# Edits to a minibinder against the RepB C-terminal domain-containing protein

The target was the plasmid partitioning protein RepB C-terminal domain-containing protein from Rhizobiaceae.

Target sequence: MVLAQGQENSARQDLSFIERALYAAELEAGGFQRPVIMAALAVDKSNLSRLIQAAKQLPADIIRLIGAAPKTGRDRWYELSARLGQAGASETARTLLNDDEVRRLNSDERFARVFEAVTPKKPKAVKTEVEVWKLRTARRPLVTSKTSVP

Starting binder sequence: MTPEERRKLAKELIEIAQKYPDDKDLQNLLFDFALALLGAIIFEDRFERNGKSEEERLEKVLKAIKKAQQ

This is the structural model for those sequences.
Amino acid sequence: MVLAQGQENSARQDLSFIERALYAAELEAGGFQRPVIMAALAVDKSNLSRLIQAAKQLPADIIRLIGAAPKTGRDRWYELSARLGQAGASETARTLLNDDEVRRLNSDERFARVFEAVTPKKPKAVKTEVEVWKLRTARRPLVTSKTSVP
Amino acid sequence: MTPEERRKLAKELIEIAQKYPDDKDLQNLLFDFALALLGAIIFEDRFERNGKSEEERLEKVLKAIKKAQQ
């Protein structure tokens, strides 16, 4: 949504999810109480907790190499965090983000390249959930077997 | 401005904003500049740097603080 963005009487910048997360962590490290951080970032209590958690879960150097990523929201950053937990994934991300071609992309494009590069090799956890409910409903799923969404 | 100077200024701006809890316009202006200063520290790889914009923001902030102190 971009209507009247330059006309709003809001003093807040249009900050991306990750920018807010890093700012929240920086302000907390600086000793500010949460109500002050909430006011500075214009976020409520539950959103602030999510921002701080994201900043703790993601390697700060990887965030900085990707950048602001203004079109990349909370769910994608959380998924990246989960993917980076795989063995070697953080090193793969760092190697890719230091490649000259990737450095020339914008931050959302860099996010997308890293996101694809650390795609889970084998979806064993997803396989377990999906295949269990498929097996239980294979003859007559509640609706259809088309619920095999990735 | 060095990263340490930016961090110190951002802290001072937030502390000043706390002194004017009923002046939402002033608070938003001060918070906005404080966040821009922190952004310049956090994203040092040149994504959001603008030296002229930083000076213009500082002038606006100083004028607004002076008005509020009257």

All structures and all gains, losses and ties in binding below were computed, not measured.

## 1. p.Asp32Gly

Binder Asp32, in helix 2, lay against target Ala11. The modeled complex suggested that p.Asp32Gly left binding essentially unchanged, and the starting design remained the running best. Gly32 had no lasting contact and the binder shifted, so the Ala11 contact probably contributed little.

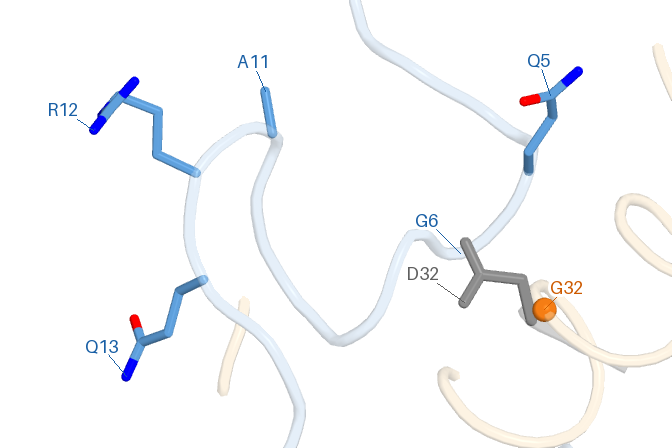
The p.Asp32Gly site with target Ala11, Arg12 and Gln13, showing the old side chain in gray, the new residue in orange and target residues in blue. In every panel, a dashed line is a polar contact in that particular model; the text counts only contacts that most of the models share.

## 2. p.Phe31Met + p.Asp32Leu + p.Phe47Asp

In binder helix 2, Phe31 covered target Ala39 and Ala40, and Asp32 touched target Ala11; Phe47, in helix 3, had no persistent target contact. With these edits in place, predicted binding was far weaker than for the running best. The variant could not be placed reliably and was dropped. Losing the ring at position 31 may have mattered, but no edit was isolated.

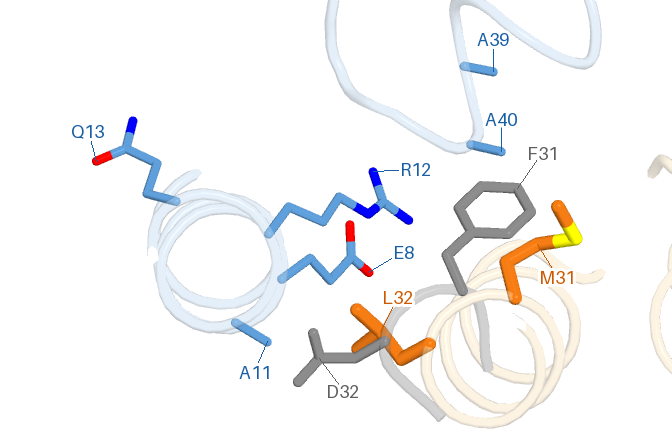
The p.Phe31Met and p.Asp32Leu sites with target Ala11, Arg12, Ala39 and Ala40.

## 3. p.Asn28Tyr + p.Phe31Leu + p.Arg57Lys

Of these binder residues, only Phe31 consistently met the target, at Ala39 and Ala40; Asn28 lay in helix 2 and Arg57 in helix 4. Predicted binding fell sharply, and the edits were discarded. No dependable arrangement emerged. Leucine may have been a poor substitute for a flat ring, although the added bulk at position 28 could also have interfered.

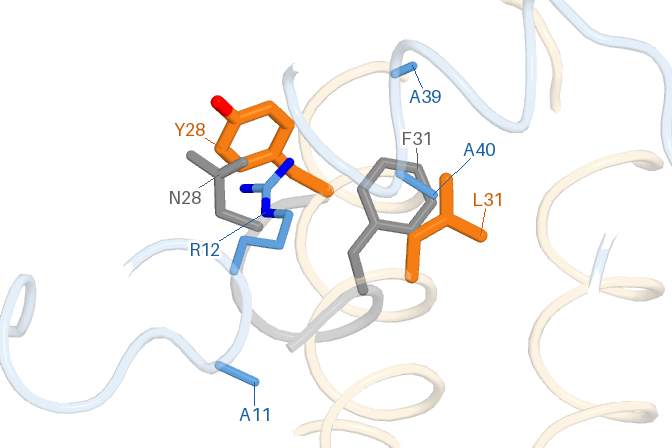
The p.Asn28Tyr and p.Phe31Leu sites with target Ala11, Arg12, Ala39 and Ala40.

## 4. p.Ile14Tyr + p.Phe31Arg + p.Phe47Leu

Binder Ile14, in helix 1, rested against target Leu27 and Phe32. Binder Phe31 lay over target Ala39 and Ala40, while Phe47 was not engaged. This form was predicted to perform far worse than the running best and was set aside. Its position on the target was uncertain. Crowding at position 14 and a charge on the alanine patch were both plausible causes.

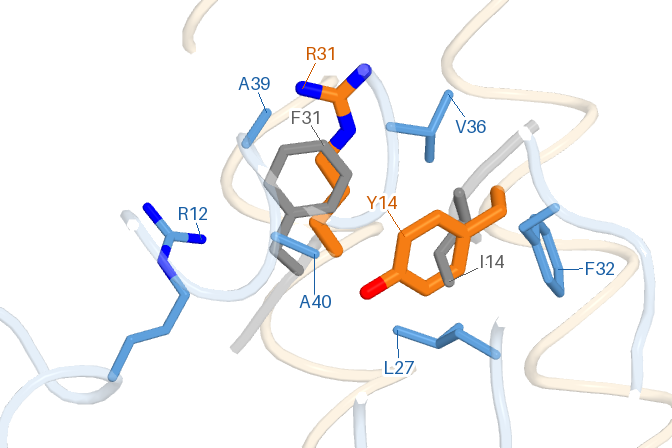
The p.Ile14Tyr and p.Phe31Arg sites with target Leu27, Phe32, Ala39 and Ala40.

## 5. p.Phe31Val

This edit changed only binder Phe31, the ring over target Ala39 and Ala40. Against the running best, the variant lost on predicted affinity and was not kept. Val31 touched target Leu3, Arg12 and Ala40 but not Ala39, and binder Gln18 parted from target Val36. The short, branched side chain apparently could not cover the same surface.

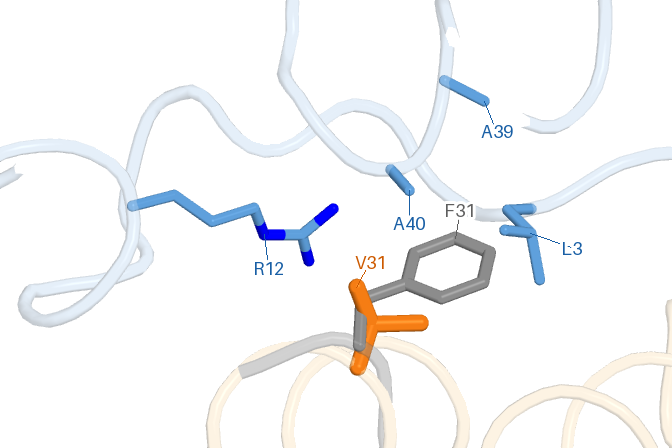
The p.Phe31Val site with target Leu3, Arg12, Ala39 and Ala40.

## 6. p.Phe47Met

Binder Phe47, in helix 3, had no regular partner on the target. The model suggested that p.Phe47Met made no appreciable difference to binding, and the running best stood. The binder moved, but Met47 also stayed clear of the target, which probably explained the tolerance.

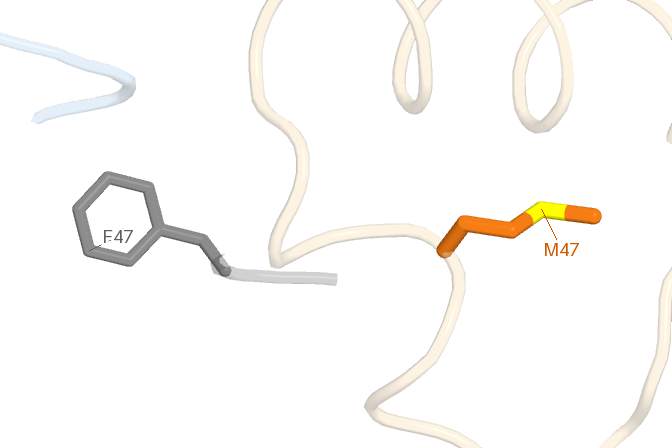
The p.Phe47Met site, with the old binder overlaid on the new pose and no target residue near enough to draw.

## 7. p.Phe31Trp + p.Asp45Asn + p.Arg57Lys

Binder Phe31 contacted target Ala39 and Ala40, whereas Asp45 (helix 3) and Arg57 (helix 4) made no sustained contact. With these edits, predicted binding was weaker than for the running best, which was retained. The binder shifted, and Trp31 met target Arg12 and Ala40 but missed Ala39. Asn45 and Lys57 remained unengaged. The larger ring may have fitted poorly, though it was not tested alone.

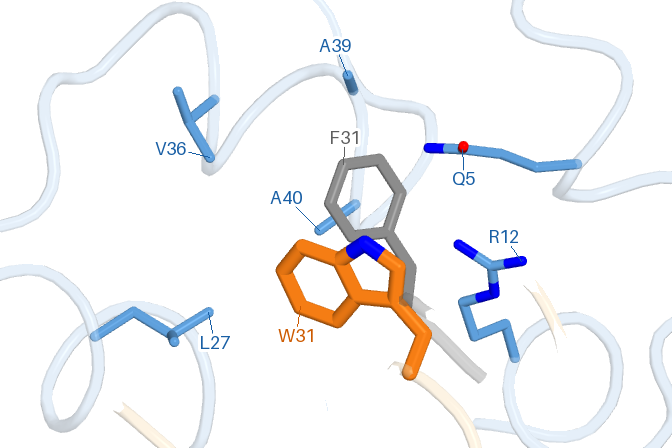
The p.Phe31Trp site with target Arg12, Val36, Ala39 and Ala40.

## 8. p.Thr2Ser

Binder Thr2 sat in the N-terminal loop, outside the interface. Predicted binding stayed put with p.Thr2Ser, and the edit was not adopted. Ser2 likewise found no partner, so removing a methyl group here presumably changed little.

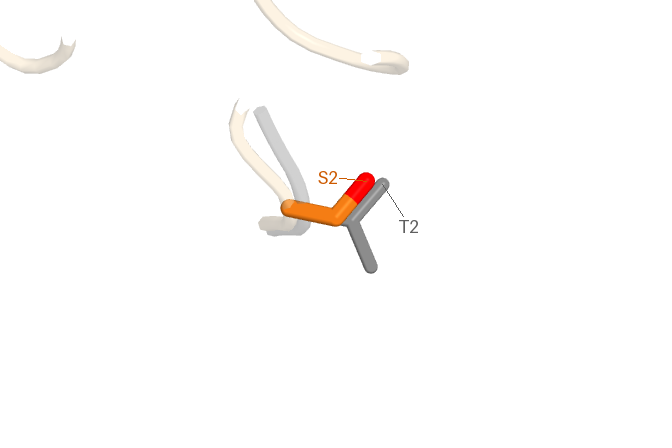
The p.Thr2Ser site, with no target residue near enough to draw.

## 9. p.Gly39Ala + p.Phe43Ile + p.Phe47Trp

Binder Gly39, in helix 2, only grazed target Tyr23. Binder Phe43, in the following loop, nestled among target Glu19, Leu22, Gly67 and Ala68, while Phe47 lay off the interface. This form performed worse than the running best in the prediction and was dropped. In a shifted complex, Ala39 pressed against target Tyr23, Ile43 merely brushed target Glu19, and Trp47 gained nothing. Loss of the Phe43 contacts was a likely cause, though not an isolated one.

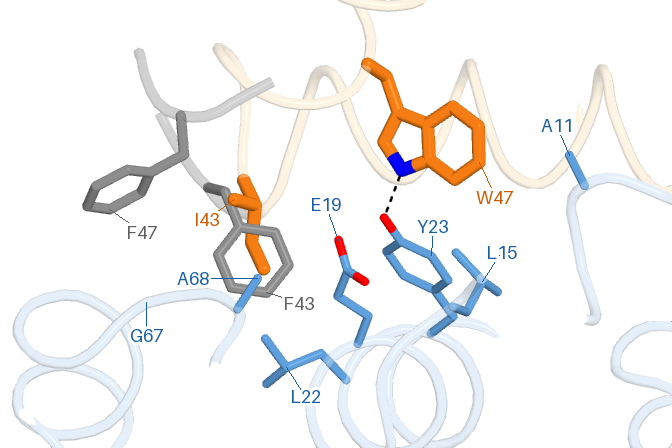
The p.Phe43Ile and p.Phe47Trp sites with target Glu19, Leu22, Tyr23, Gly67 and Ala68.

## 10. p.Phe31Tyr

This edit added a hydroxyl to binder Phe31, which lay over target Ala39 and Ala40. The variant won on predicted affinity and became the running best. Tyr31 kept both alanines and also reached target Arg12. Val31 and Trp31 had reached Arg12 too, but without Ala39, so the benefit probably came from extending the contact while still covering the original patch.

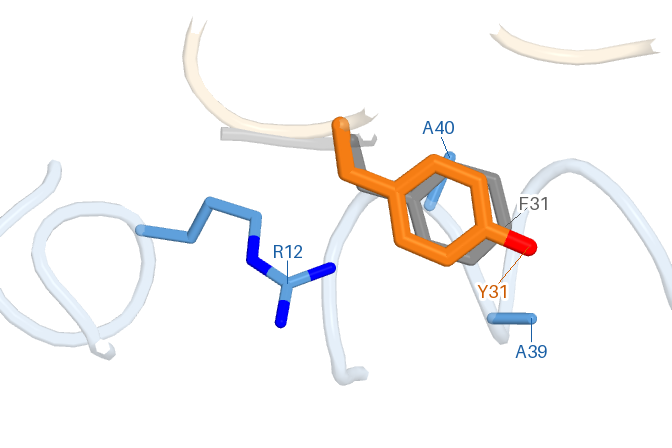
The p.Phe31Tyr site with target Arg12, Ala39 and Ala40.

## 11. p.Lys11Glu

Binder Lys11, in helix 1, lay along target Phe32. The modeled complex suggested that p.Lys11Glu left binding about level with the running best, and it was not carried forward. Glu11 kept the Phe32 contact, although binder Phe43 lost touch with target Tyr23. The contact at position 11 seemed to depend on side-chain carbons more than on charge.

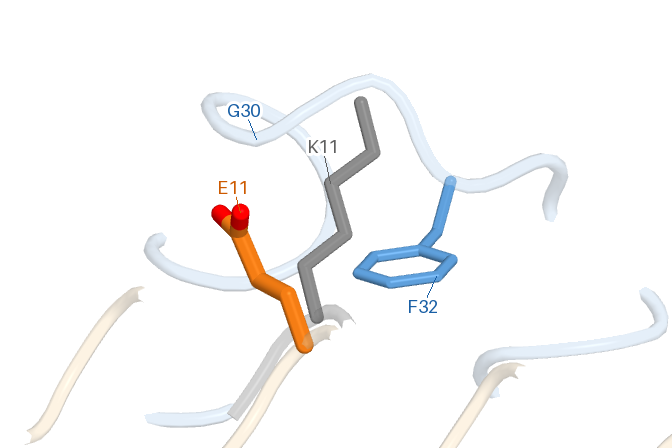
The p.Lys11Glu site with target Gly30 and Phe32.

## 12. p.Leu38Ile

In the running best, binder Leu38 of helix 2 touched target Glu26 and Leu27. With p.Leu38Ile in place, predicted binding was weaker, and leucine was retained. Ile38 met target Tyr23 and Glu26 but not Leu27, and binder Phe43 separated from Tyr23. Branching nearer the backbone probably spoiled the fit against this target helix.

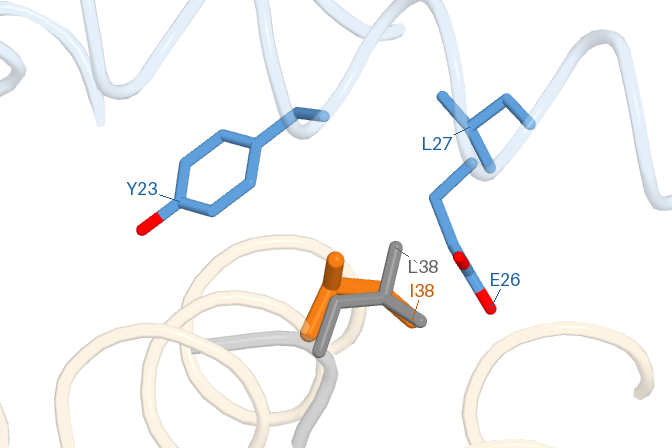
The p.Leu38Ile site with target Tyr23, Glu26 and Leu27.

## 13. p.Asp32Tyr

In the Tyr31 background, binder Asp32 lay against target Arg12 and formed a salt bridge with it. Predicted binding went down with p.Asp32Tyr, and the edit was rejected. Tyr32 touched target Glu8 and Ala11 instead, which apparently did not compensate for the charge pair. The earlier tie with glycine was consistent with this, since the starting design had no such bridge to lose.

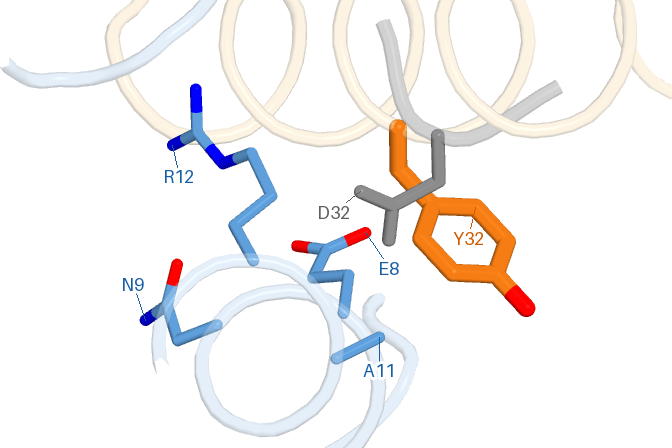
The p.Asp32Tyr site with target Glu8, Ala11 and Arg12.

## 14. p.Leu35Phe + p.Leu38Arg + p.Gly39Ser

Along binder helix 2, Leu35 contacted target Arg12, Tyr23 and Leu41; Leu38 contacted target Glu26 and Leu27; and Gly39 skimmed target Tyr23. This form was predicted to perform far worse than the running best and was discarded. No trustworthy complex was obtained. Every edit enlarged a residue in the largely hydrophobic center, and one added charge, so crowding or buried polarity may have been responsible.

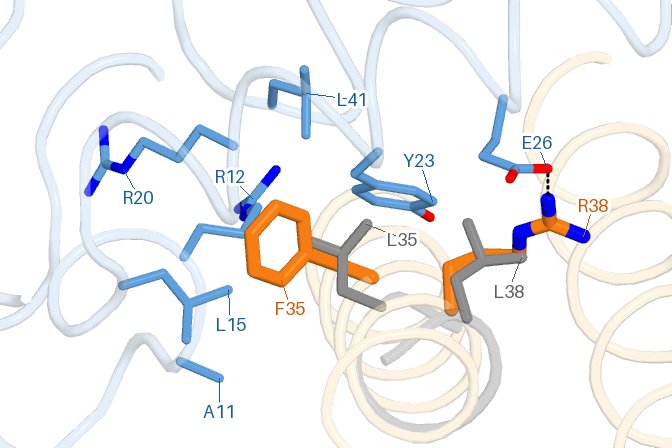
The p.Leu35Phe and p.Leu38Arg sites with target Arg12, Tyr23, Glu26 and Leu41.

## 15. p.Lys11Arg + p.Ile42Tyr + p.Arg46Glu

Binder Lys11 touched target Phe32, and Ile42, in helix 2, touched target Leu22 and Tyr23. Binder Arg46, in helix 3, formed a salt bridge with target Glu19. The variant won on predicted affinity by a wide margin and became the running best.

Arg11 kept Phe32 and reached target Gly30, hydrogen bonding to its backbone. Tyr42 kept Leu22 and Tyr23, added target Arg64 and hydrogen bonded to target Glu26. Glu46 had no stable partner. Elsewhere, binder Arg7 settled against target Glu26, and binder Asp32 against target Ser10. Adding hydrogen bonds while preserving nonpolar contacts probably outweighed the lost bridge, although no single edit could be credited.

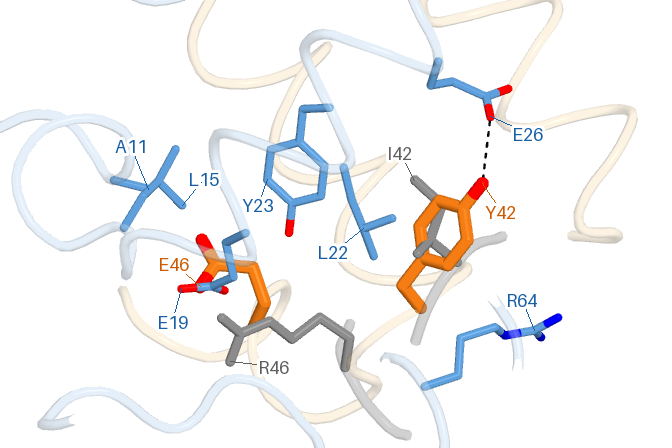
The p.Ile42Tyr and p.Arg46Glu sites with target Glu19, Leu22, Tyr23, Glu26 and Arg64.

## 16. p.Tyr42Val + p.Glu46Tyr + p.Arg49Leu

Binder Tyr42 contacted target Leu22, Tyr23 and Arg64 and hydrogen bonded to Glu26; binder Glu46 and the loop residue Arg49 were unengaged. The model suggested that these edits greatly loosened binding, and the running best was kept. Val42 retained only Leu22, Tyr46 hydrogen bonded to target Glu19, and Leu49 found no partner. The binder shifted, its Arg7 no longer lay flush with target Glu26, and its Asp32 lost target Ser10. Removal of Tyr42 was the likeliest cause, though the other edits may have contributed.

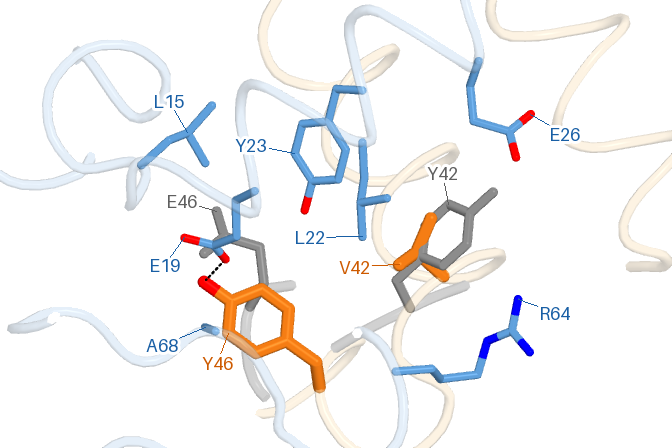
The p.Tyr42Val and p.Glu46Tyr sites with target Glu19, Leu22, Tyr23, Glu26 and Arg64.

## 17. p.Tyr31Val

Binder Tyr31 spanned target Arg12, Ala39 and Ala40. With p.Tyr31Val in place, predicted binding was weaker than for the running best, and tyrosine stayed. Val31 again touched target Leu3, Arg12 and Ala40 without Ala39. Binder Tyr42 drew closer to target Glu26, but binder Asp32 lost target Ser10 and binder Phe43 lost target Tyr23. As in variant 5, valine appeared too short for the patch.

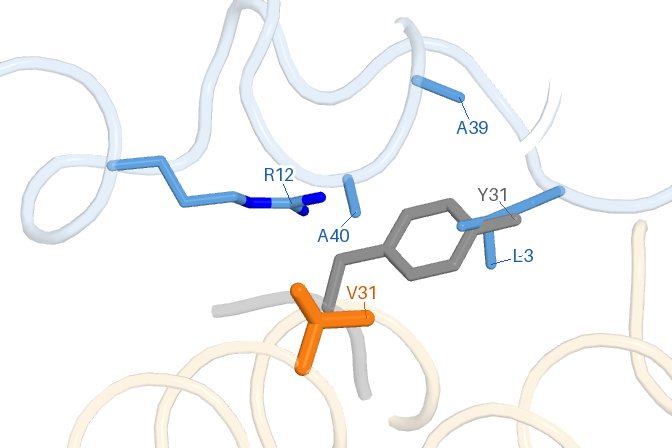
The p.Tyr31Val site with target Leu3, Arg12, Ala39 and Ala40.

## The best design and what the predictions favored

Variant 15 was the best overall, carrying p.Lys11Arg + p.Phe31Tyr + p.Ile42Tyr + p.Arg46Glu. It was predicted to bind far better than the starting design, and its interface was modeled with confidence.

Final binder sequence: MTPEERRKLARELIEIAQKYPDDKDLQNLLYDFALALLGAIYFEDEFERNGKSEEERLEKVLKAIKKAQQ

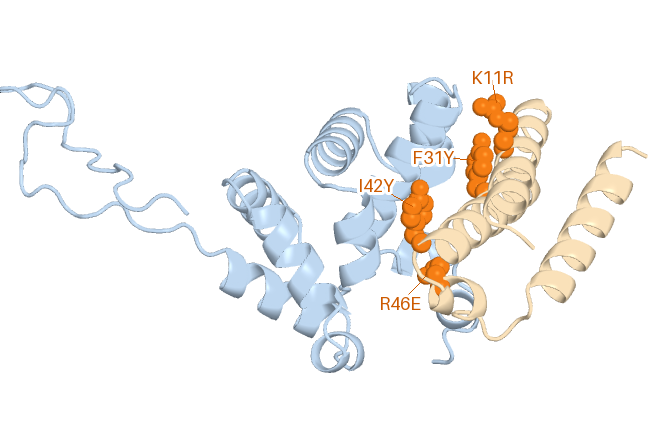
The whole final complex, with the target in pale blue, the binder in pale orange and side chains differing from the start as orange spheres.

Binder helix 2 and the following loop carried most of the interface. The predictions favored tyrosine at position 31, over target Arg12, Ala39 and Ala40, and aspartate at 32, paired with target Arg12 and hydrogen bonded to Ser10. Binder Asn28 also hydrogen bonded to Arg12. Leucines at 35 and 38 suited the surface formed by target Tyr23, Leu27 and Leu41. Aromatic residues were favored at 42 and 43: tyrosine reaching target Glu26, and phenylalanine among target Glu19, Leu22, Tyr23, Ile63, Gly67 and Ala68.

In binder helix 1, Arg7 paired with target Glu26, Arg11 bonded to the backbone of target Gly30, and Ile14 covered target Leu27 and Phe32. Binder Glu15 and Gln18 touched target Phe32 and Val36, respectively. Only the preferences at 31, 32 and 38 rested on single edits; the rest were inferred from combinations or contacts.

Conservative edits at binder positions 2 and 47 made little predicted difference, and the salt bridge from position 46 appeared dispensable. The predictions disfavored valine at 31, tyrosine at 32 and isoleucine at 38, along with combinations that enlarged or charged the center of helix 2 or removed the ring at 31, 42 or 43.